Designing a minibinder against ApaG

A lone tryptophan lies among the strands that form the binding site on ApaG, a Co2+/Mg2+ efflux protein from Bacteroidota. The site also includes tyrosines, aliphatic side chains and several charged residues, and extends into neighbouring loops.

Target sequence: MITAITEGIKISVESHYKSEYSRIDGSTYYFDYRISIENRNPFTVQLMRRDWFIYDSLDAPKYVSGEGVVGQQPILEPGEIYTYSSGCELSSEIGYMTGHYTFQVTASGKEFPVMIPRFELILPAKLN

Starting binder, 65 residues: NELEDYLEKLAKLRVTLEEAEELKKEAKRKLKEHGLENQYTVIIKKDEDDDDDDDKPYRVIAIQI

Structure prediction before any mutation:
Amino acid sequence: MITAITEGIKISVESHYKSEYSRIDGSTYYFDYRISIENRNPFTVQLMRRDWFIYDSLDAPKYVSGEGVVGQQPILEPGEIYTYSSGCELSSEIGYMTGHYTFQVTASGKEFPVMIPRFELILPAKLN
Amino acid sequence: NELEDYLEKLAKLRVTLEEAEELKKEAKRKLKEHGLENQYTVIIKKDEDDDDDDDKPYRVIAIQI
Repeated sequence: MITAITEGIKISVESHYKSEYSRIDGSTYYFDYRISIENRNPFTVQLMRRDWFIYDSLDAPKYVSGEGVVGQQPILEPGEIYTYSSGCELSSEIGYMTGHYTFQVTASGKEFPVMIPRFELILPAKLN
Repeated sequence: NELEDYLEKLAKLRVTLEEAEELKKEAKRKLKEHGLENQYTVIIKKDEDDDDDDDKPYRVIAIQI
């Protein structure tokens, strides 16, 4: 589990290789990830957008930008935790993801970036 | 809306592996038509049901990255 805190927003990430979804078509490696977001600020925020950088050791890097996460723009009151899961497919056994979320302070409309810590997308056999 | 309905129905459809491979190709094409091919990964998931009578254990799921 990898954790970072930006502007009072705590991001925690766990990722796992999912062999049951990998290589069914003979060429892909699927990883899921679970992200927990905790608002440690005394004010309410809303997750507006996500920006991903995806490194794949056998392919060109990919950039993904979009509104929200998994079809939602969650609003987090002080102390609230939001958790979601998703996934990423690589053409290799080794890569990583990193990026940021854009959050908005609901009362003021001010936006600020929140870093997503780099997490590895590596098959367990490549780890000790 | 129309793409969202398509993807939702696709995720509920149980199919054979051969059908899943074709549906995966079709889903990727539809995502590309809507400019969303880089926003999703499309996987084939086998249901973990141990019933040997199940001839259609696969689903095709689009997952937003």

In the starting complex, the binder's first strand laid I43 against target Y21 and Y30, I44 against target I24, and K45 against target Y21. On its second strand, I63 rested on target Y30 and S86, while Q64 met target R50, V70, G71 and S86. The binder's terminal I65 and loop residue Q39 both hydrogen-bonded to target R50, and K24, on its second helix, formed a salt bridge with target D25.

All structures were computed, and every change in binding is a prediction from a modelled interface rather than a measurement. Each round tested a mutation on the incumbent, the best design up to that point.

Round 1. Q39L, in a binder loop, was predicted to leave binding about the same, so the starting design remained the incumbent. Glutamine had hydrogen-bonded to target R50 and the backbone of S65, whereas leucine only grazed that area. Binder Q64 also lost its contacts with target R50, V70 and G71. These interactions apparently contributed little on balance, perhaps because water is an equally good partner for exposed polar groups.

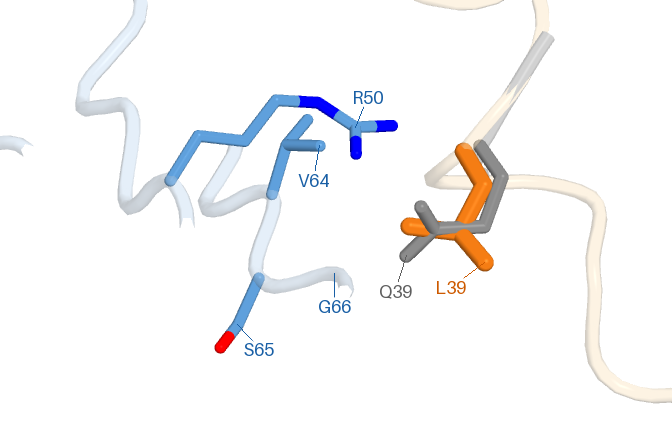
Binder Q39L is shown with target R50, V64, S65 and G66, the old side chain in gray, the new one in orange and the target residues in blue. Dashes in these pictures mark polar contacts in a single prediction; only those that persist from model to model count as bonds in the text.

Round 2. K45M, on the first strand, was predicted to boost binding and became the incumbent. Methionine lay against target Y21 as lysine had, and binder E21, K24 and I44 all gained packing against target D25. A flexible, uncharged side chain may suit the tyrosine ring better, letting the binder settle closer to this target loop.

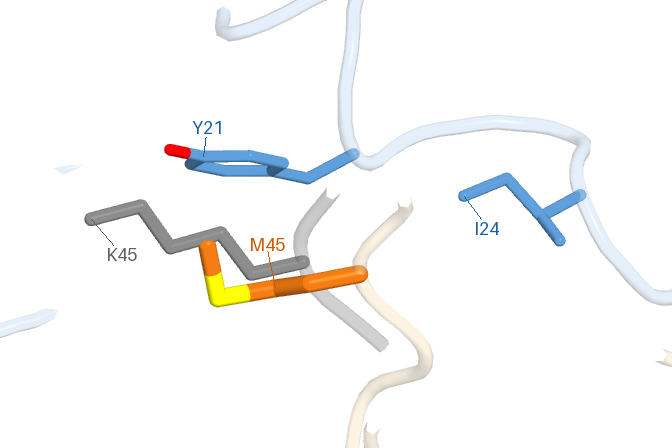
Binder K45M is shown with target Y21 and I24.

Round 3. Q64N, on the second strand, made little difference to predicted binding and was not kept. Asparagine preserved the hydrogen bond to the backbone of target V70 and the one from its own backbone to target S86. It exchanged packing on target R50 for a hydrogen bond and added packing on V70, which seems to have been an even trade.

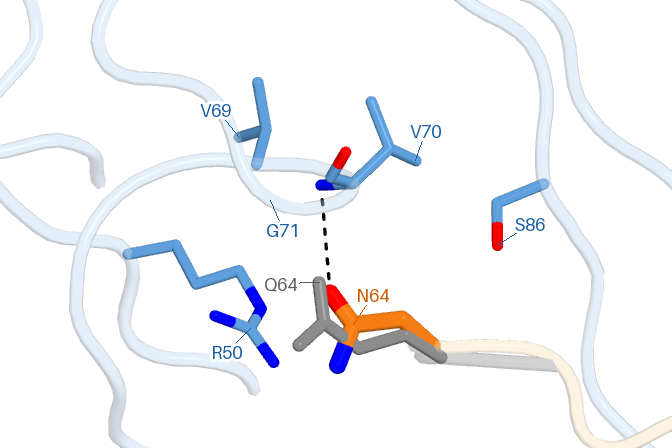
Binder Q64N appears among target R50, V70, G71 and S86.

Round 4. E21D, on the second helix, was predicted to diminish binding and was set aside. The shorter acid formed a salt bridge with target R23 in place of packing against D25, and binder I44 lost its contact with D25 too. The new charge pair probably could not make up for a looser fit against the loop.

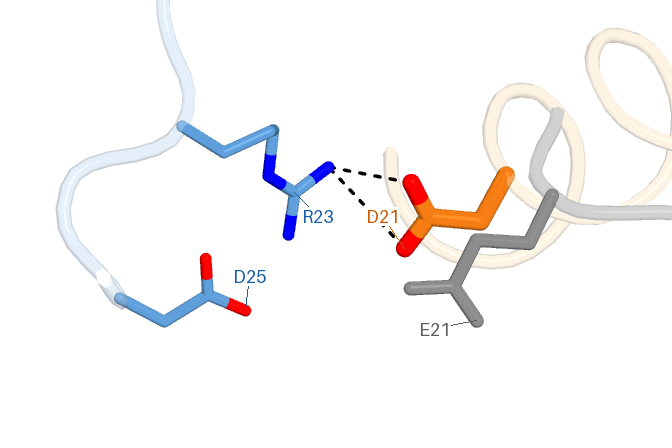
Binder E21D is drawn beside target R23 and D25.

Round 5. I65N, at the binder's C-terminus, sharply diminished predicted binding. Isoleucine had nestled against target I54 and V64 while its backbone hydrogen-bonded to target R50. With asparagine, the binder could not be placed reliably. A polar amide is plausibly a poor match for that hydrophobic patch, though there were no dependable new contacts to examine.

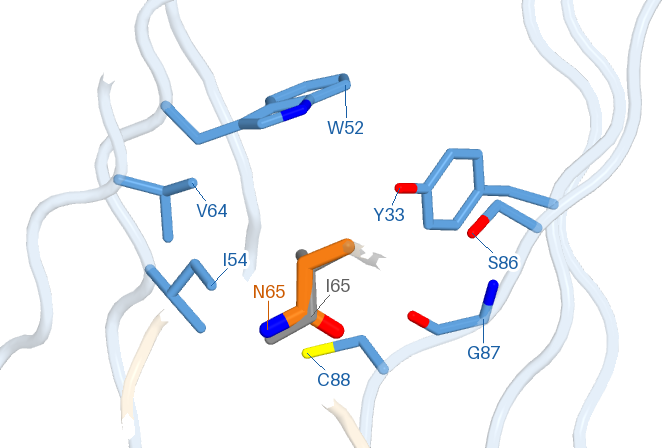
Binder I65N is shown with target residues including Y33, W52, I54 and V64.

Round 6. With V42I, on the first strand, predicted binding held roughly steady, and the incumbent stood. Both side chains made only glancing contact with target E89. Isoleucine retains valine's hydrophobic, beta-branched character, and the position appeared to have room for the extra carbon without profiting from it.

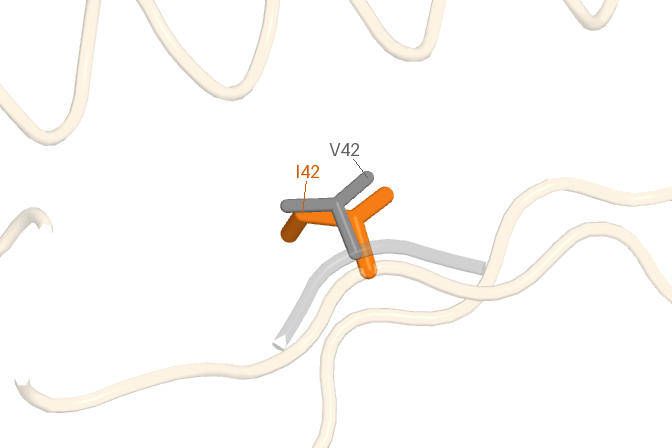
Binder V42I is shown with no target residue close enough to draw.

Round 7. V42D was predicted to diminish binding greatly. Aspartate, like valine, scarcely reached target E89, but the binder shifted on the target and its K24 stopped packing against target D25. Aspartate is a poor strand former and could also be repelled by E89, so either effect might have disturbed the strand's placement.

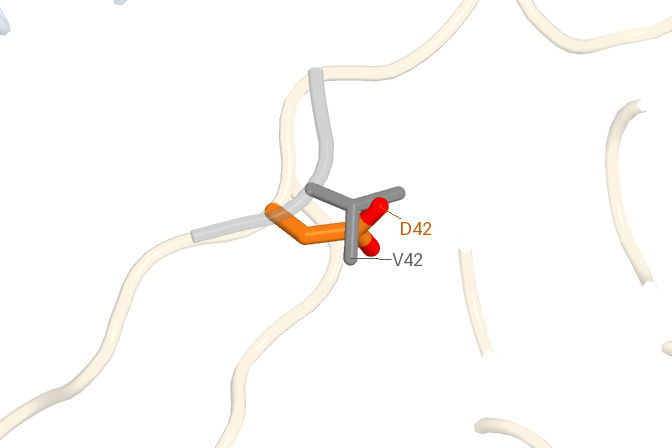
Binder V42D appears without target residues, none being near enough.

Round 8. V42T diminished predicted binding, though less severely than aspartate. Contact with target E89 remained marginal, and binder E21 no longer rested against target D25. Threonine has nearly the shape of valine but replaces a methyl with a hydroxyl, which suggests that hydrophobicity mattered here, possibly to support the binder's own fold.

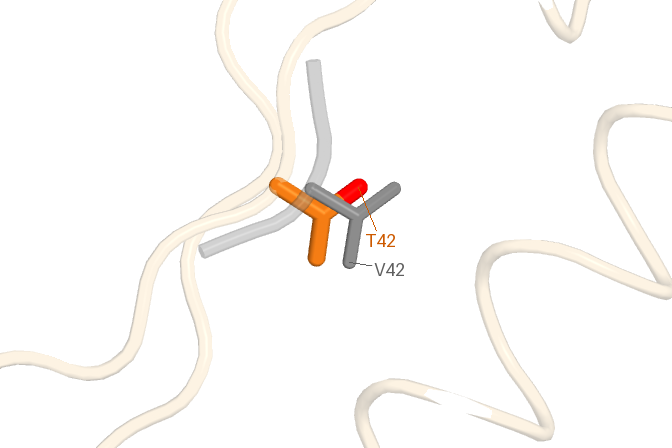
Binder V42T is drawn with no target residue in close range.

Round 9. A large drop in binding was predicted for I65P. The terminal isoleucine's contacts with target R50, I54 and V64 gave way to a complex too uncertain to interpret. Proline is largely nonpolar, but it restricts the backbone and has less reach, so it probably could not cover the patch as isoleucine had.

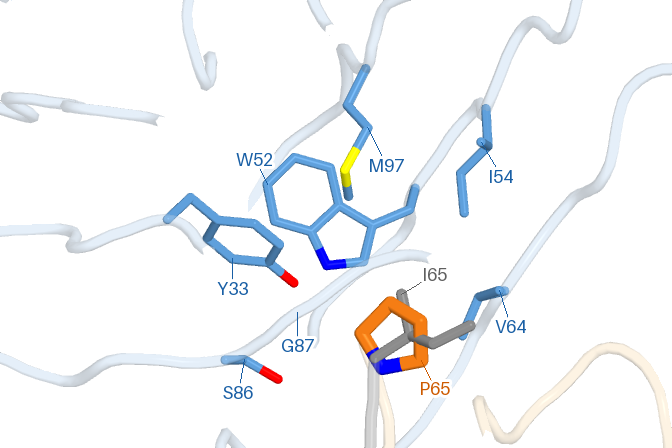
Binder I65P is shown with target residues including W52, I54, V64 and M97.

Round 10. I44R, on the first strand, was predicted to diminish binding markedly. Isoleucine had fitted against target I24 and D25, while arginine merely brushed target E20, Y21 and S22. Binder E21 and K24 lost their hold on D25, salt bridge included, although binder K28 gained one with target E89. The long, charged side chain seemingly unseated the whole cluster around the loop.

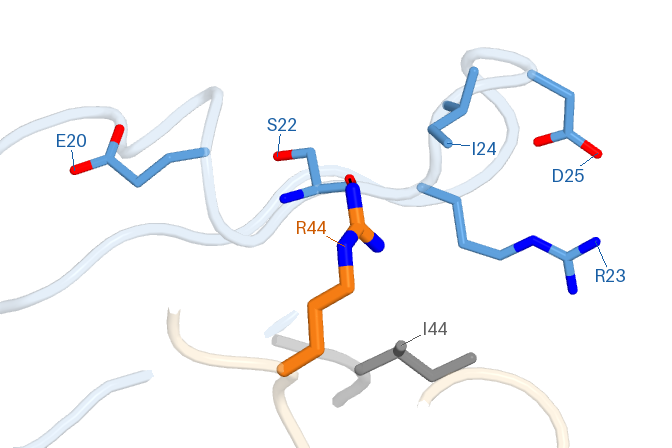
Binder I44R appears alongside target E20, S22, R23, I24 and D25.

Round 11. Predicted binding fell with I63Q, on the second strand. Glutamine offered a hydrogen bond to target Y30 in place of isoleucine's packing against Y30 and S86, and binder I65 came away from target V64. Nonpolar contact with the tyrosine was apparently worth more than a polar bond to it.

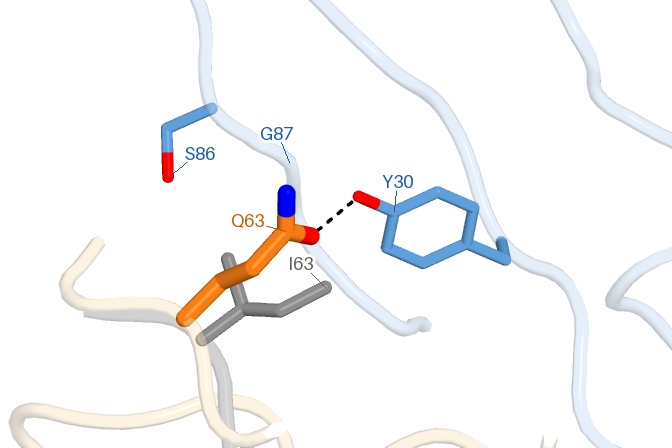
Binder I63Q is shown with target Y30, S86 and G87.

Round 12. Y58N, also on the second strand, was predicted to diminish binding steeply. Tyrosine had touched target I24 only lightly, and asparagine made no consistent contact. Binder E21 and K24 both let go of target D25, with E21 pairing with target R23 instead. So faint a direct contact hardly explains the loss, and the ring may instead have braced the binder's helix against its strands.

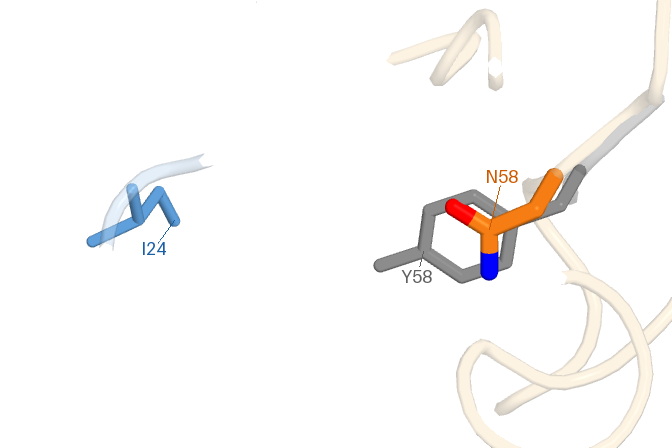
Binder Y58N is drawn near target I24.

Round 13. I44Y strongly diminished predicted binding. Tyrosine retained the packing against target I24 but not against D25, and binder E21 and K24 lost their packing on D25 as well. Together with the arginine result, this suggested a space beside the loop that accepts a compact aliphatic group more readily than a larger, more polar one.

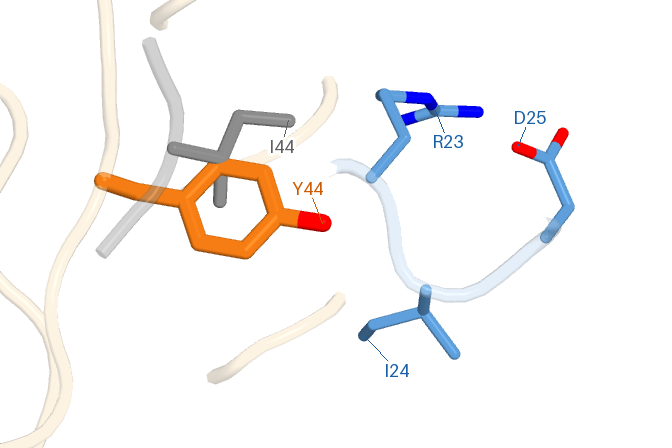
Binder I44Y is shown with target R23, I24 and D25.

Round 14. E21N was predicted to diminish binding, leaving the K45M design as the incumbent. Where glutamate had leaned on target D25, asparagine hardly reached it, and binder K24 and I44 also ceased to pack there. Since aspartate and asparagine both fared worse despite differing in charge, their shortness was the likelier cause.

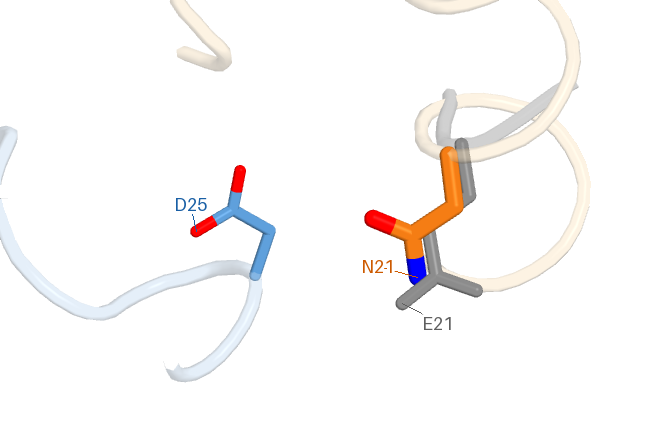
Binder E21N appears beside target D25.

Round 15. For I43L, on the first strand, the prediction was diminished binding. Isoleucine had spanned target Y21 and Y30, but leucine kept only Y30, and a new contact between binder N38 and target K62 did not compensate. The two side chains are isomers, so the position of the branch probably determined whether both rings could be reached.

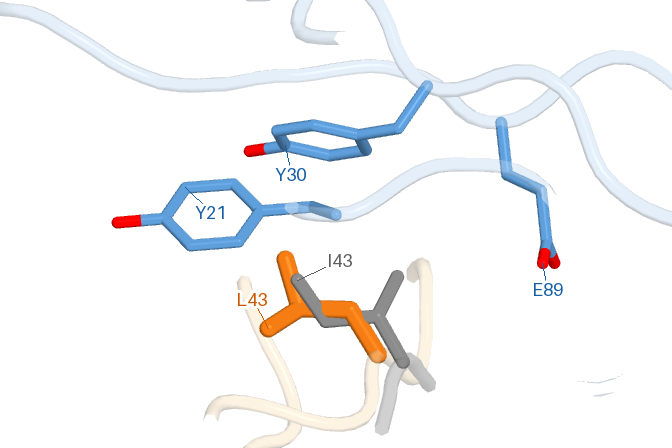
Binder I43L is drawn with target Y21, Y30 and E89.

Round 16. I63F was predicted to diminish binding. Phenylalanine stayed against target Y30 but gave up S86, and binder I65 lost target V64, while binder K28 gained a salt bridge to target E89. Glutamine had cost the same S86 and V64 contacts, which implies that isoleucine's shape mattered in addition to its hydrophobicity.

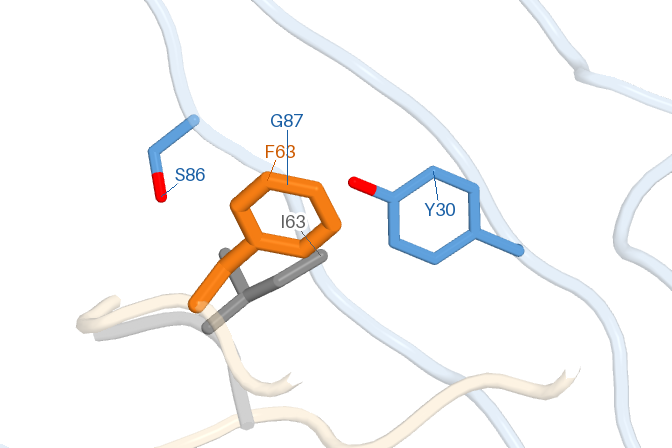
Binder I63F appears with target Y30, S86 and G87.

Round 17. Q64L boosted predicted binding and joined K45M in the incumbent. Leucine gave up the hydrogen bond to the backbone of target V70, packed against both V70 and R50, and preserved its own backbone bond to target S86. Binder T41 also gained a hydrogen bond to the backbone of target E89. Leucine may have covered the valine and the arginine's aliphatic stem without the cost of burying an amide, a cost that asparagine would still have paid.

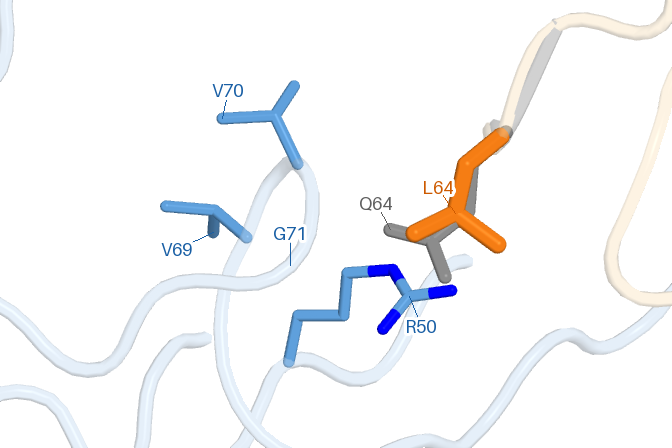
Binder Q64L is shown among target R50, V69, V70 and G71.

Round 18. L17P, on the second helix, was predicted to diminish binding heavily and was dropped. Leucine had only skimmed target I24, and proline found no lasting contact. Binder K24 and I44 lost packing on target D25, as did binder I43 on target E89, although binder K28 formed a salt bridge with E89. Proline lacks the backbone NH that a helix uses for hydrogen bonding, so distortion of the helix is a likely explanation.

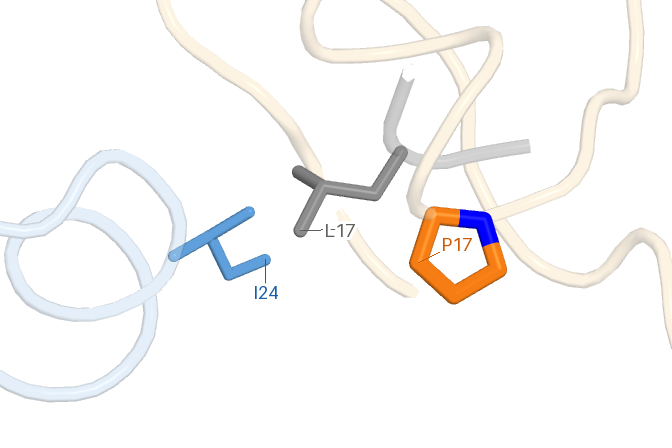
Binder L17P is drawn near target I24.

Round 19. E21K was predicted to boost binding and was carried into the incumbent. Lysine packed against target D25 just as glutamate had, so the contacts alone did not explain the gain. It plausibly preserved the reach that aspartate and asparagine lacked while placing a positive charge near the target's acid, although no salt bridge from K21 was seen.

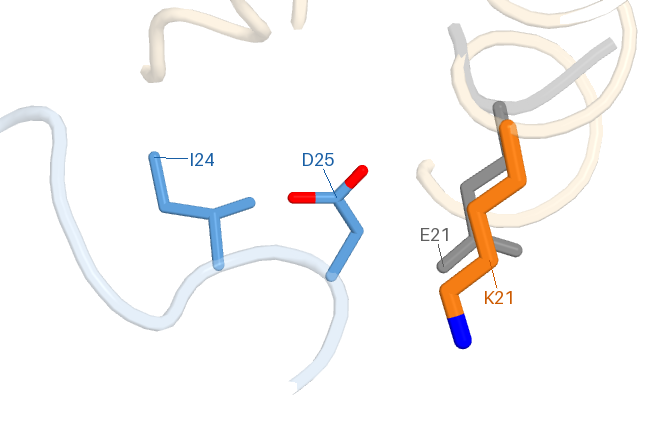
Binder E21K is shown with target I24 and D25.

The best design overall combined E21K, K45M and Q64L. It was predicted to bind far better than the starting design, and its interface was modelled with confidence.

Final binder: NELEDYLEKLAKLRVTLEEAKELKKEAKRKLKEHGLENQYTVIIMKDEDDDDDDDKPYRVIAILI

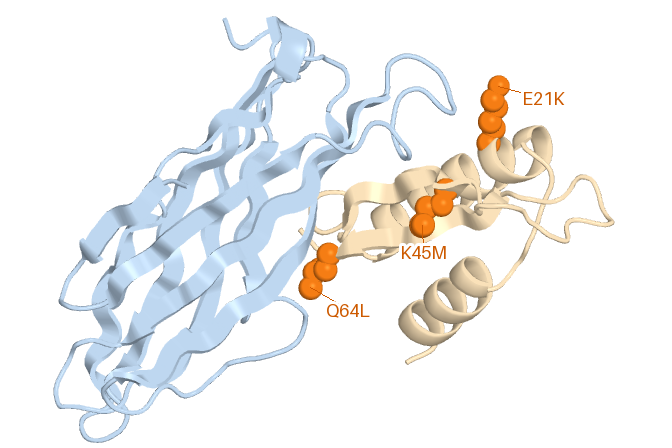
The whole final complex is shown with the target in pale blue, the binder in pale orange and the side chains changed by E21K, K45M and Q64L as orange spheres.

At the target loop carrying Y21, I24 and D25, the predictions favored long, positively charged side chains at binder positions 21 and 24. Both packed against D25 in the final design, and K24, which was never varied, formed salt bridges with target D25 and E89. On the binder's first strand they favored isoleucine at 43 against target Y21 and Y30, isoleucine at 44 against target I24 and D25, and methionine at 45 against target Y21. Toward the binder's C-terminus they favored aliphatic side chains, with I63 on target Y30, L64 on target R50 and V70, and I65 on target I54. Hydrogen bonds involving backbone atoms tied the binder to target R50, S86 and E89.

The predictions also favored preserving binder residues that made little direct contact, namely leucine at 17, valine or isoleucine at 42 and tyrosine at 58, while position 39 tolerated leucine. They went against short side chains at 21, larger ones at 44, polar replacements at 42, 58, 63 and 65, and proline at 17 or 65. Even hydrophobic substitutes for isoleucine at 43 and 63 diminished predicted binding, and new salt bridges did not rescue designs that had lost their close packing.